The site on this target, a bacterial TfoX/Sxy family protein, posed a problem of mixed chemistry. Oily methionines and phenylalanines lay among positively charged lysines and arginines, spread over strands and loops. A binder had to cover the nonpolar surface without burying charges that had no partner.

Target sequence: MAYSEELASRIRAALAHREAVTEKRMFGGLTFLVGGRMSCGVLRDDLVLRVSGQDYEEALAHPHARPMDFTGEPMKGFLYIGLEGYQRQEDLQRWLAQALAYVDAAPPKRTSRRPARKSPGGIAPRPT

Starting nanobody: QVQLQESGGGLVQAGDSLRLSCTTSGSTFSIKAVGWFRQAPGEEREFGASIFNGGSTLYADSVKGRFTISRDNAKNTVYLQMNSLKAEDTAVYYCAATLDPALIFDDDWDYWGQGTQVTVSS

In silico complex, binder last:
């Protein structure tokens, strides 16, 4: 489990006034979800970003940007930014603004109906 | 449309192993990933593991090293081998599938099974 705590702290500060922010540890890194949608994260020293499809190609053209392709092919909208690309606070803020623009513009998620109690007797543990 | 059916849940003792199965049916050629989520009483549903069409796998830190996800394409079945089970693994386990790998990091996927109970007694 290895991710930059310094970068994580900088992201937390940048998101401090947002509602519905959650953190999840995945793949040895840290993922930030806003309203249940992945927005950004940290893997080792890399900043992980989700941006709109419209912004993706321009974002990839920036220095130190690389596609996320662990599935065997590039995942449109997802990219890594190396340390040099976010070391300055101005650069980090610019990246995070693109990630937040994605989640703010994304269509509402389909209603995630929690599995309802369906057992006769009402004993089954049910998620909330 | 995609249907998912879980099986293999049950009551086991701490330290035991258990294998869950998830059989997919319907328009399965469009599935890009199949995964397992779990939900303990009073908790939010959490990601456990997933397998992509290309064979890549993904694990939550809480189960990495103890759980193994695998696939038998001839049977349209994804397995979750759970070893070294602990009381904290007690939960309803849900199989889920997505047609869009971009959803893998989100809390909600396209299709869900009804769940199978796993109870680990100490």
């Amino acid at each position: 489990m290895a991710y930059s705590e310094e970068l994580a702290s900088r992201i937390r500060a940048a998101l401090a006034h947002r509602e519905a922010v959650t953190e999840k540890r995945m793949f040895g890194g840290l993922t930030f979800l806003v309203g249940g949608r992945m927005s950004c994260g940290v893997l080792r020293d890399d900043l992980v970003l989700r941006v709109s499809g419209q912004d993706y190609e321009e974002a990839l053209a920036h220095p130190h940007a690389r596609p996320m392709d662990f599935t065997g092919e590039p995942m449109k909208g997802f990219l890594y930014i190396g340390l040099e690309g976010y070391q300055r606070q101005e650069d980090l803020q610019r990246w995070l603004a693109q990630a937040l623009a994605y989640v703010d513009a994304a269509p509402p998620k389909r209603t995630s109906r929690r599995p309802a109690r369906k057992s006769p007797g009402g004993i089954a543990p049910r998620p909330t | 449309q995609v249907q998912l059916q879980e099986s293999g849940g049950g009551l086991v003792q701490a330290g035991d192993s258990l294998r869950l199965s998830c059989t997919t049916s319907g328009s399965t050629f469009s599935i890009k990933a199949v995964g397992w989520f779990r939900q303990a009483p009073g908790e939010e549903r959490e990601f456990g593991a997933s397998i992509f069409n290309g064979g890549s796998t993904l694990y939550a830190d809480s189960v990495k090293g103890r759980f193994t996800i695998s696939r038998d394409n001839a049977k349209n079945t994804v397995y979750l081998q759970m070893n070294s089970l602990k009381a904290e693994d007690t939960a309803v386990y849900y199989c889920a599938a997505t047609l869009d790998p971009a959803l893998i990091f989100d809390d909600d996927w396209d299709y869900w099974g009804q769940g199978t109970q796993v109870t680990v007694s100490s």

Residues are numbered sequentially along each chain, not by an antibody scheme, and every change was made in the binder. All structures and effects on binding here were computed, reflecting how a structure prediction model judged the interface, and none was measured. The starting design, which met the target mainly through its CDR2 and CDR3 loops, was the first running best.

## Trial 1: L58V+F105A

For binding to the target, L58V+F105A was predicted to be very harmful. The variant could not be placed reliably on the target. Before the changes, binder L58 in CDR2 had rested against target F27, while binder F105 in CDR3 had nestled among target M26, F27, M38, M68, F70 and F78. Alanine cannot fill the space of an aromatic ring, which made F105A the likelier cause, although the shorter valine may have contributed. Both changes were dropped.

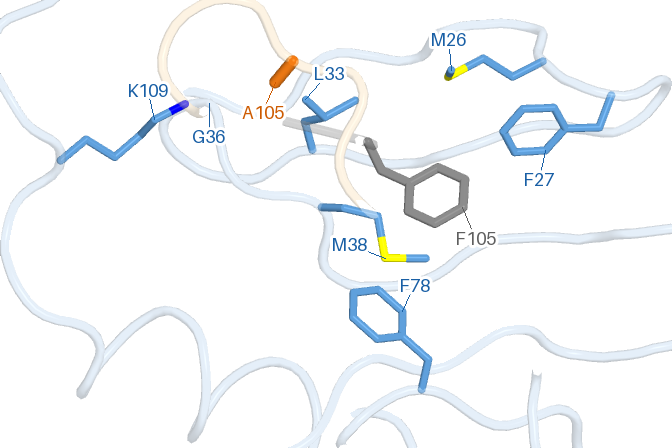
F105A, with the variant laid onto the earlier pose near target M26, F27, M38 and F78, shows the old side chain in gray, the new one in orange and target residues in blue. Throughout, dashed lines are the polar contacts of just the one model drawn; some don't hold up in repeat predictions, and the text doesn't count them.

## Trial 2: S56I

S56I was evaluated for its effect on binding, and the computed call was neutral. The CDR2 serine had hydrogen-bonded to the backbone of target F70, whereas isoleucine leaned on target T71. Elsewhere, binder W112 met target P115, and binder A102 lost its backbone hydrogen bond to target R50. Polar contacts had apparently been traded for nonpolar ones of similar worth, and the running best stood.

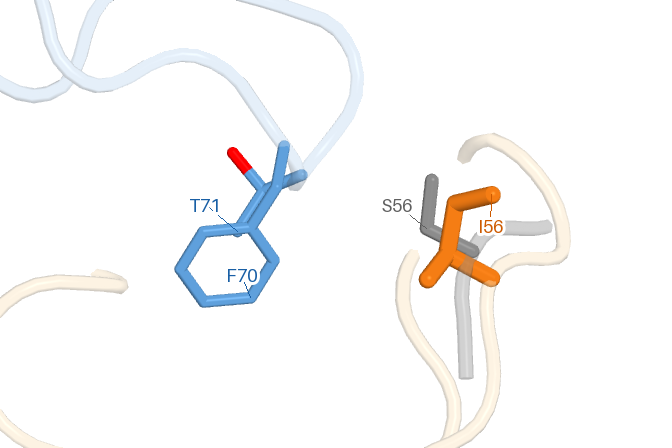
S56I is shown beside target F70 and T71.

## Trial 3: A102P

A102P was predicted to be unfavorable for binding. The CDR3 alanine had touched target F78 and bonded through its backbone to R50, but the proline variant had no dependable pose. Proline's ring restricts the backbone, so it may have kept the loop from taking the shape that fitted. The change was discarded.

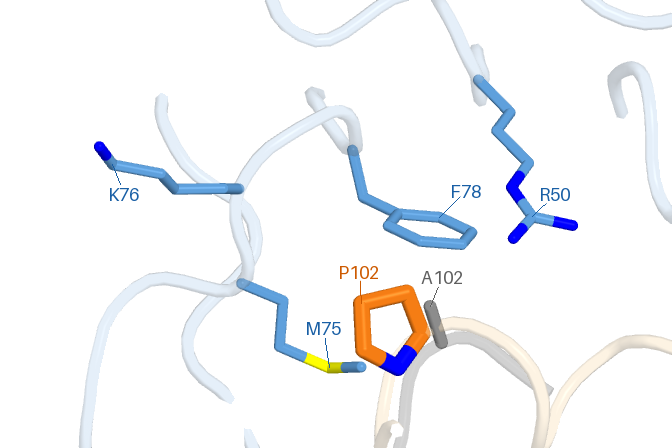
A102P is shown with target R50, M75, K76 and F78.

## Trial 4: A102K+D108E

With A102K+D108E included, the binder was expected to track the running best closely. In a somewhat different pose, binder K102 kept the contact with target F78 but lacked the backbone bond to R50. Also in CDR3, D108 had only grazed target K109 and R110, while the longer glutamate lay against K109 and formed a salt bridge with it.

Neither change was kept. Position 102 evidently had room for a long side chain, which suggested that proline's trouble had been its backbone more than its size.

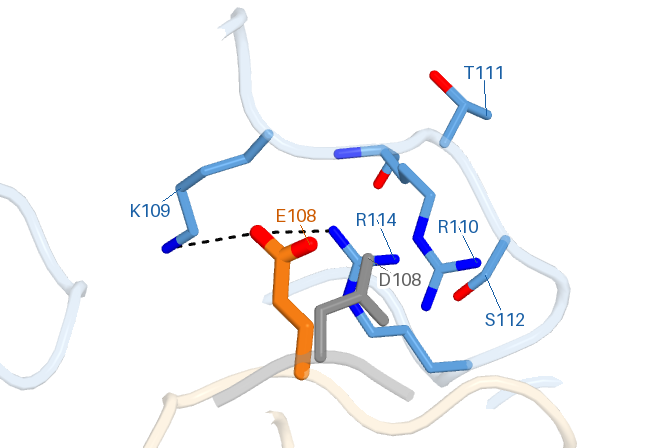
D108E is shown with target K109, R110 and R114.

## Trial 5: P101L

For binding to the target, P101L was modelled as beneficial. The CDR3 proline had only brushed target M75, whereas leucine reached T71 and E73 in the same target loop. The binder resettled, and its D106 lost a salt bridge with target R50. Leucine extends farther than proline and frees the backbone, and either property could have outweighed that loss. The variant became the running best.

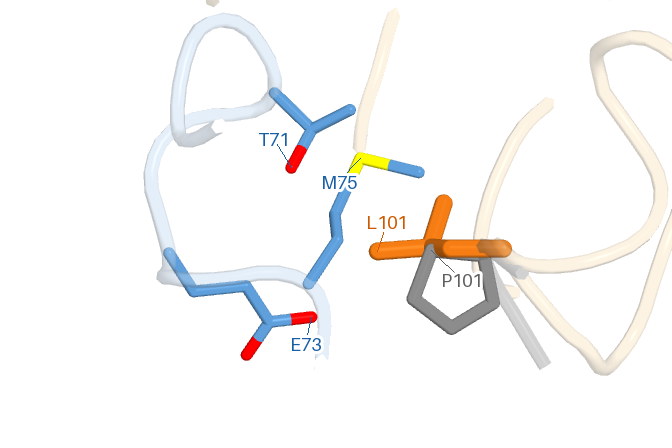
P101L is shown with target T71, E73 and M75.

## Trial 6: L103M+I104F

L103M+I104F was assessed for binding, and the prediction was neutral. In CDR3, L103 had made no lasting contact, and methionine only skimmed target R50 and R110. Binder I104 had lain against target F70 and M75, while phenylalanine lay against F27 and F70. Binder D106 regained its bridge to target R50, but binder A102 left target F78. One set of nonpolar contacts seemed to have replaced another, and the pair was not retained.

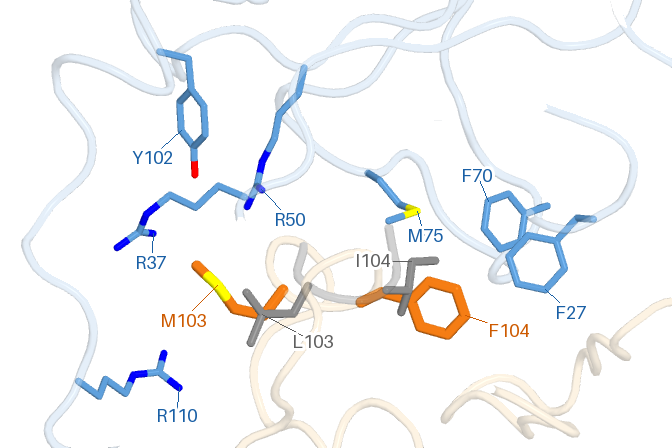
L103M+I104F is shown with target F27, R50, F70, M75 and R110.

## Trial 7: D106W+D110K

D106W+D110K was predicted to be strongly unfavorable for binding. No trustworthy placement emerged. Binder D106 had hydrogen-bonded to the backbone of target M38, while binder D110 had been at the fringe of target R113. The changes stripped two negative charges from CDR3 and added a bulky ring and a positive charge, plausibly a poor match for so basic a surface. This trial could not apportion the blame, and both were dropped.

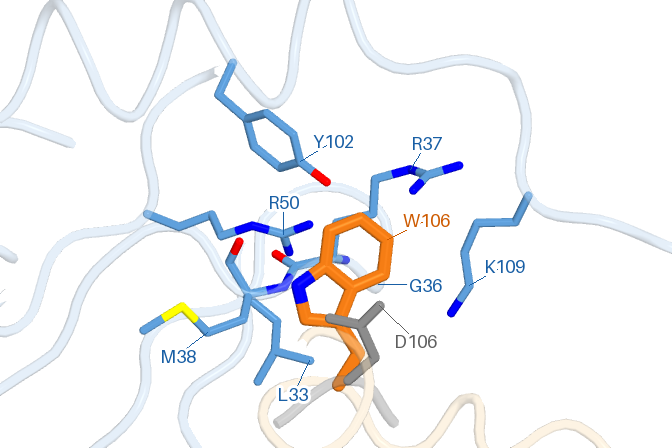
D106W, with the variant laid onto the earlier pose, is shown near target R37, M38, R50 and K109.

## Trial 8: A102N+F105R

With A102N+F105R included, the binder was expected to fall far below the running best. Again the pose was too uncertain to read. Binder A102 had touched target F78, and F105 had sat among target F27, M38, M68, F70 and F78. Since position 102 had accepted lysine, suspicion fell mainly on the arginine, whose charge would be costly to bury among oily side chains. Neither change went forward.

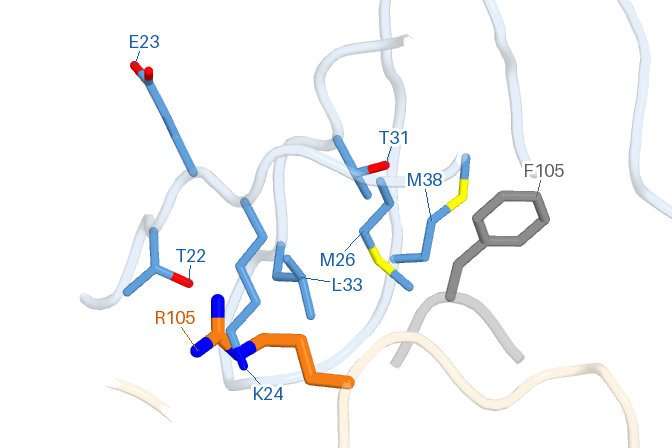
F105R, with the variant laid onto the earlier pose, is shown near target K24, M26, L33 and M38.

## Trial 9: F52L+L58D

For binding to the target, F52L+L58D was computed to be beneficial. In CDR2, F52 had covered target F70 and T71, and the smaller leucine met F27 and F70. Binder L58 had touched target F27 and F70, while aspartate stayed against F27 and hydrogen-bonded to its backbone. Even beside an aromatic residue, a polar side chain can find a partner in the main chain.

As the binder repositioned, its D61 and D106 formed salt bridges with target R25 and R50, respectively, and its F105 reached target M75. In exchange, binder F47 left target F27, binder L101 left target E73, and binder S56 lost a hydrogen bond to the target T71 backbone. The gain could not be assigned to either change alone, and both joined P101L in the running best.

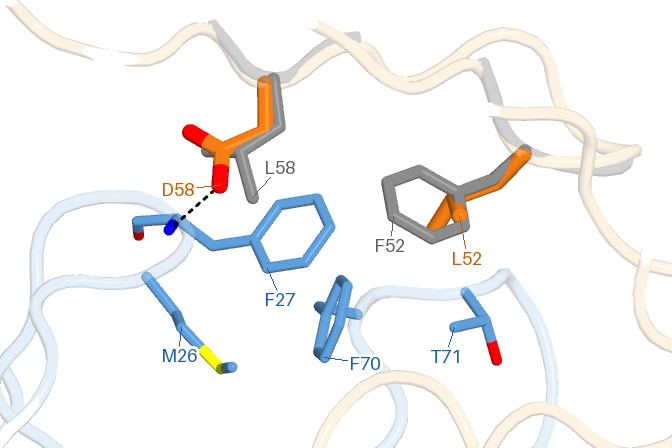
F52L+L58D, with the old binder laid onto the new pose, is shown with target M26, F27, F70 and T71.

## Trial 10: F105Y

F105Y was evaluated for binding, and the computed call was unfavorable. Phenylalanine had contacted target M26, M38, M68, F70, M75 and F78. In an altered pose, tyrosine kept the methionines but lost F70 and F78. Its added hydroxyl probably suited this nonpolar pocket poorly and displaced the ring. F105 stayed.

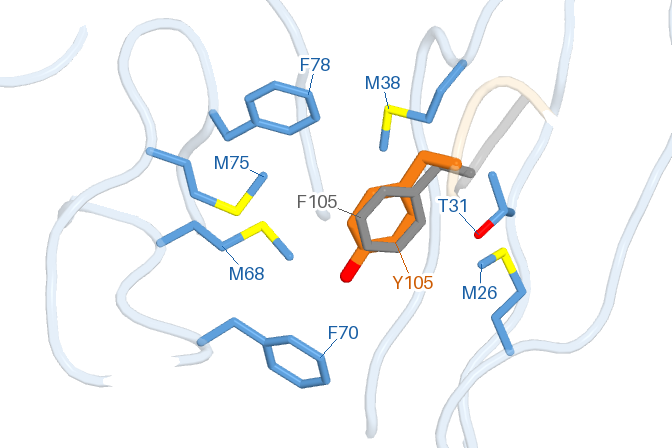
F105Y is shown among target M26, M38, M68, F70, M75 and F78.

## Trial 11: L52I+F105Y

L52I+F105Y was modelled as unfavorable for binding. Isoleucine at 52 touched target F27 and F70, just as leucine had. Tyrosine at 105 again missed target F70 and F78, and this time M75 too, while the binder moved and its L101 parted from target T71. F105Y alone had already been a setback, so it could account for the result, and L52I offered no rescue. Both were discarded.

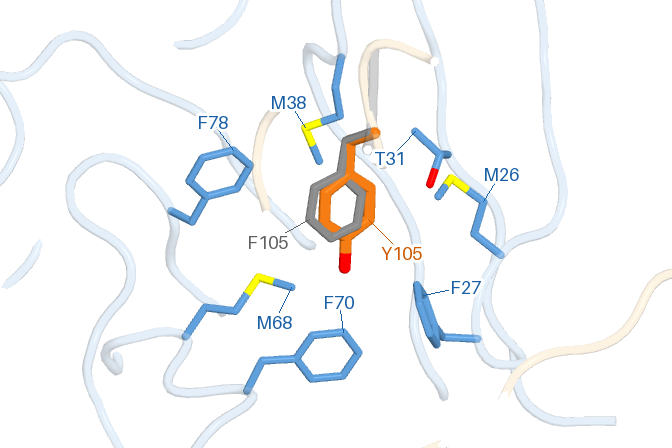
F105Y is shown with target M26, F27, M38, M68, F70 and F78.

## Trial 12: F105L

With F105L included, the binder was expected to underperform the running best. The pose changed, and leucine held on to target M38 and F78 but lost M26, M68, F70 and M75. Being hydrophobic was apparently not enough, since the pocket seemed to need the breadth of a flat ring. The change was not kept.

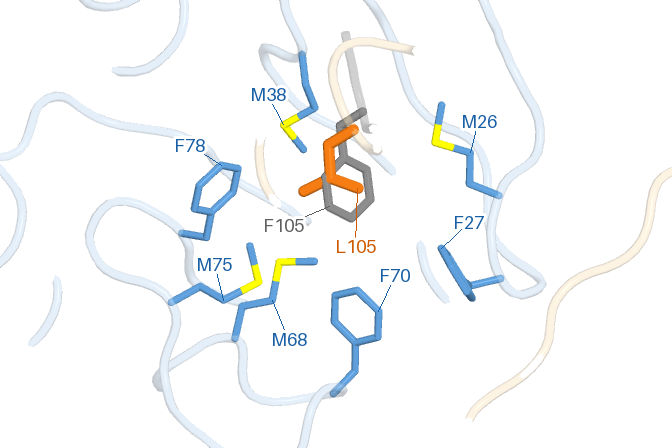
F105L is shown among target M26, M38, M68, F70, M75 and F78.

## Trial 13: D106A

For binding to the target, D106A was predicted to be severely harmful. The aspartate had lain against target R37, formed salt bridges with R37 and R50, and hydrogen-bonded to the M38 backbone, while its own backbone bonded to target K109. Alanine made only glancing contact with target M26, L33 and G36. The binder also moved, and its F105 lost target M75.

This single change suggested that the carboxylate anchored CDR3, and that losing it could have been enough to explain trial 7. D106 was retained.

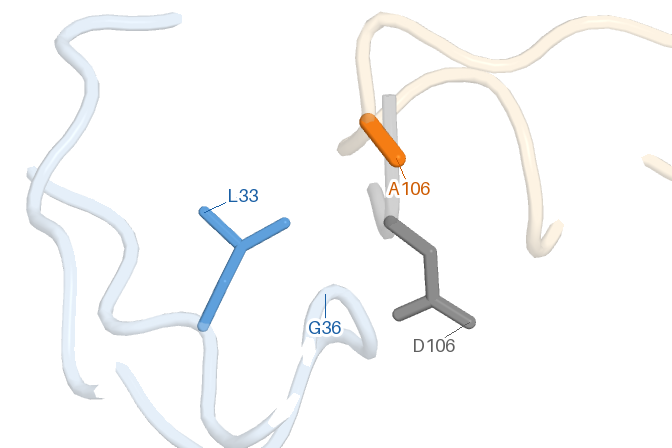
D106A, with the old binder laid onto the new pose, is shown with target L33 and G36.

## Trial 14: D110L

D110L was examined for its effect on binding, and the predicted effect was neutral. The pose moved, but neither aspartate nor leucine at this CDR3 position engaged the target consistently. Set beside D106A, this suggested that an acidic residue's value depended on specific partners more than on its share of the overall charge. The running best was unchanged.

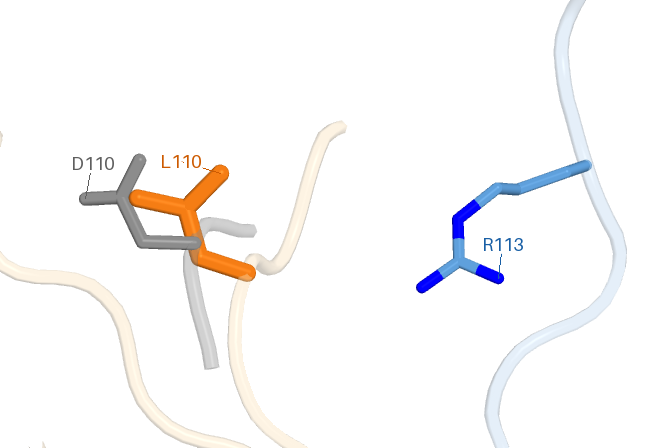
D110L is shown with target R113.

## Trial 15: G54N

G54N was predicted to be favorable for binding. The CDR2 glycine had made no persistent contact. With the pose adjusted, asparagine rested against target T71 and hydrogen-bonded to the backbones of F70 and T71. A short amide is well suited to pairing with a loop's exposed main chain, which probably explained the gain. G54N entered the running best.

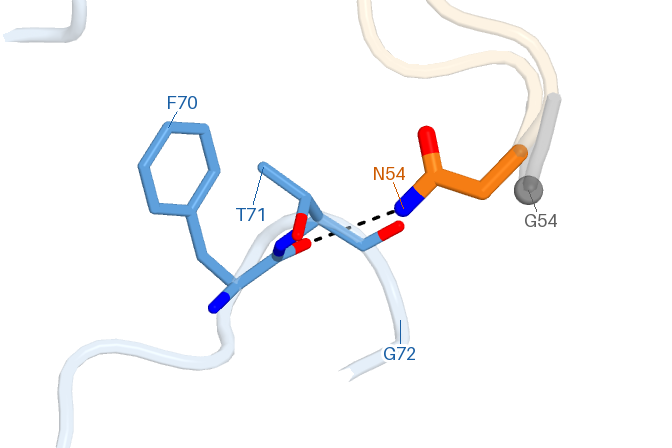
G54N is shown with target F70, T71 and G72.

## Trial 16: S56I

With S56I included, the binder was expected to stay level with the running best. Serine by now only grazed target F70, while isoleucine lay against both F27 and F70. The contacts did not explain why that extra packing brought no gain. As in trial 2, the serine stayed.

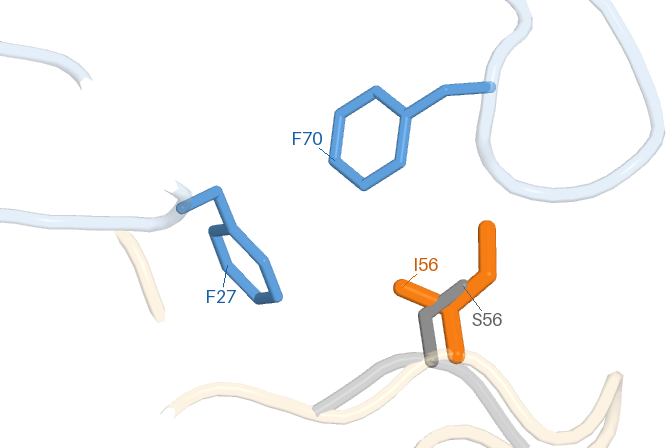
S56I is shown beside target F27 and F70.

## The resulting design

The best design overall carried F52L+G54N+L58D+P101L. It was predicted to bind far better than the start, with a confidently modelled interface.

Final sequence: QVQLQESGGGLVQAGDSLRLSCTTSGSTFSIKAVGWFRQAPGEEREFGASILNNGSTDYADSVKGRFTISRDNAKNTVYLQMNSLKAEDTAVYYCAATLDLALIFDDDWDYWGQGTQVTVSS

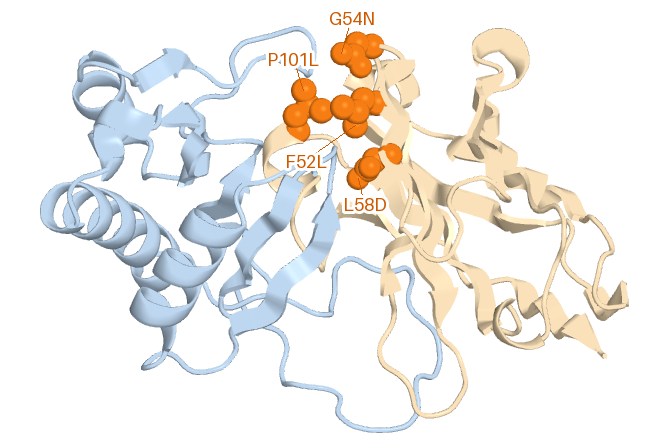
The whole final complex is shown with the target in pale blue, the binder in pale orange and the side chains that differ from the start as orange spheres.

## What this target wanted

The predictions favored a CDR3 built around binder F105 and D106. Position 105 was best served by phenylalanine, set among target M26, F27, M38, M68, F70 and F78. Position 106 called for aspartate, which in the final model lay against target R37 and bonded to the M38 backbone, although its salt bridges came and went between models.

Around that core, the predictions favored leucine at binder 101 against target T71, asparagine at 54 to bond with the target F70 and T71 backbone, and the pairing of leucine at 52 with aspartate at 58 around target F27. Binder D61 and D107 formed salt bridges with target R25 and K24, respectively, but were never varied. Positions 56, 103, 104, 108 and 110 tolerated some substitution without predicted gain.

The changes to avoid, by these predictions, were proline at binder 102, a smaller, more polar or charged side chain at 105, and loss of the carboxylate at 106.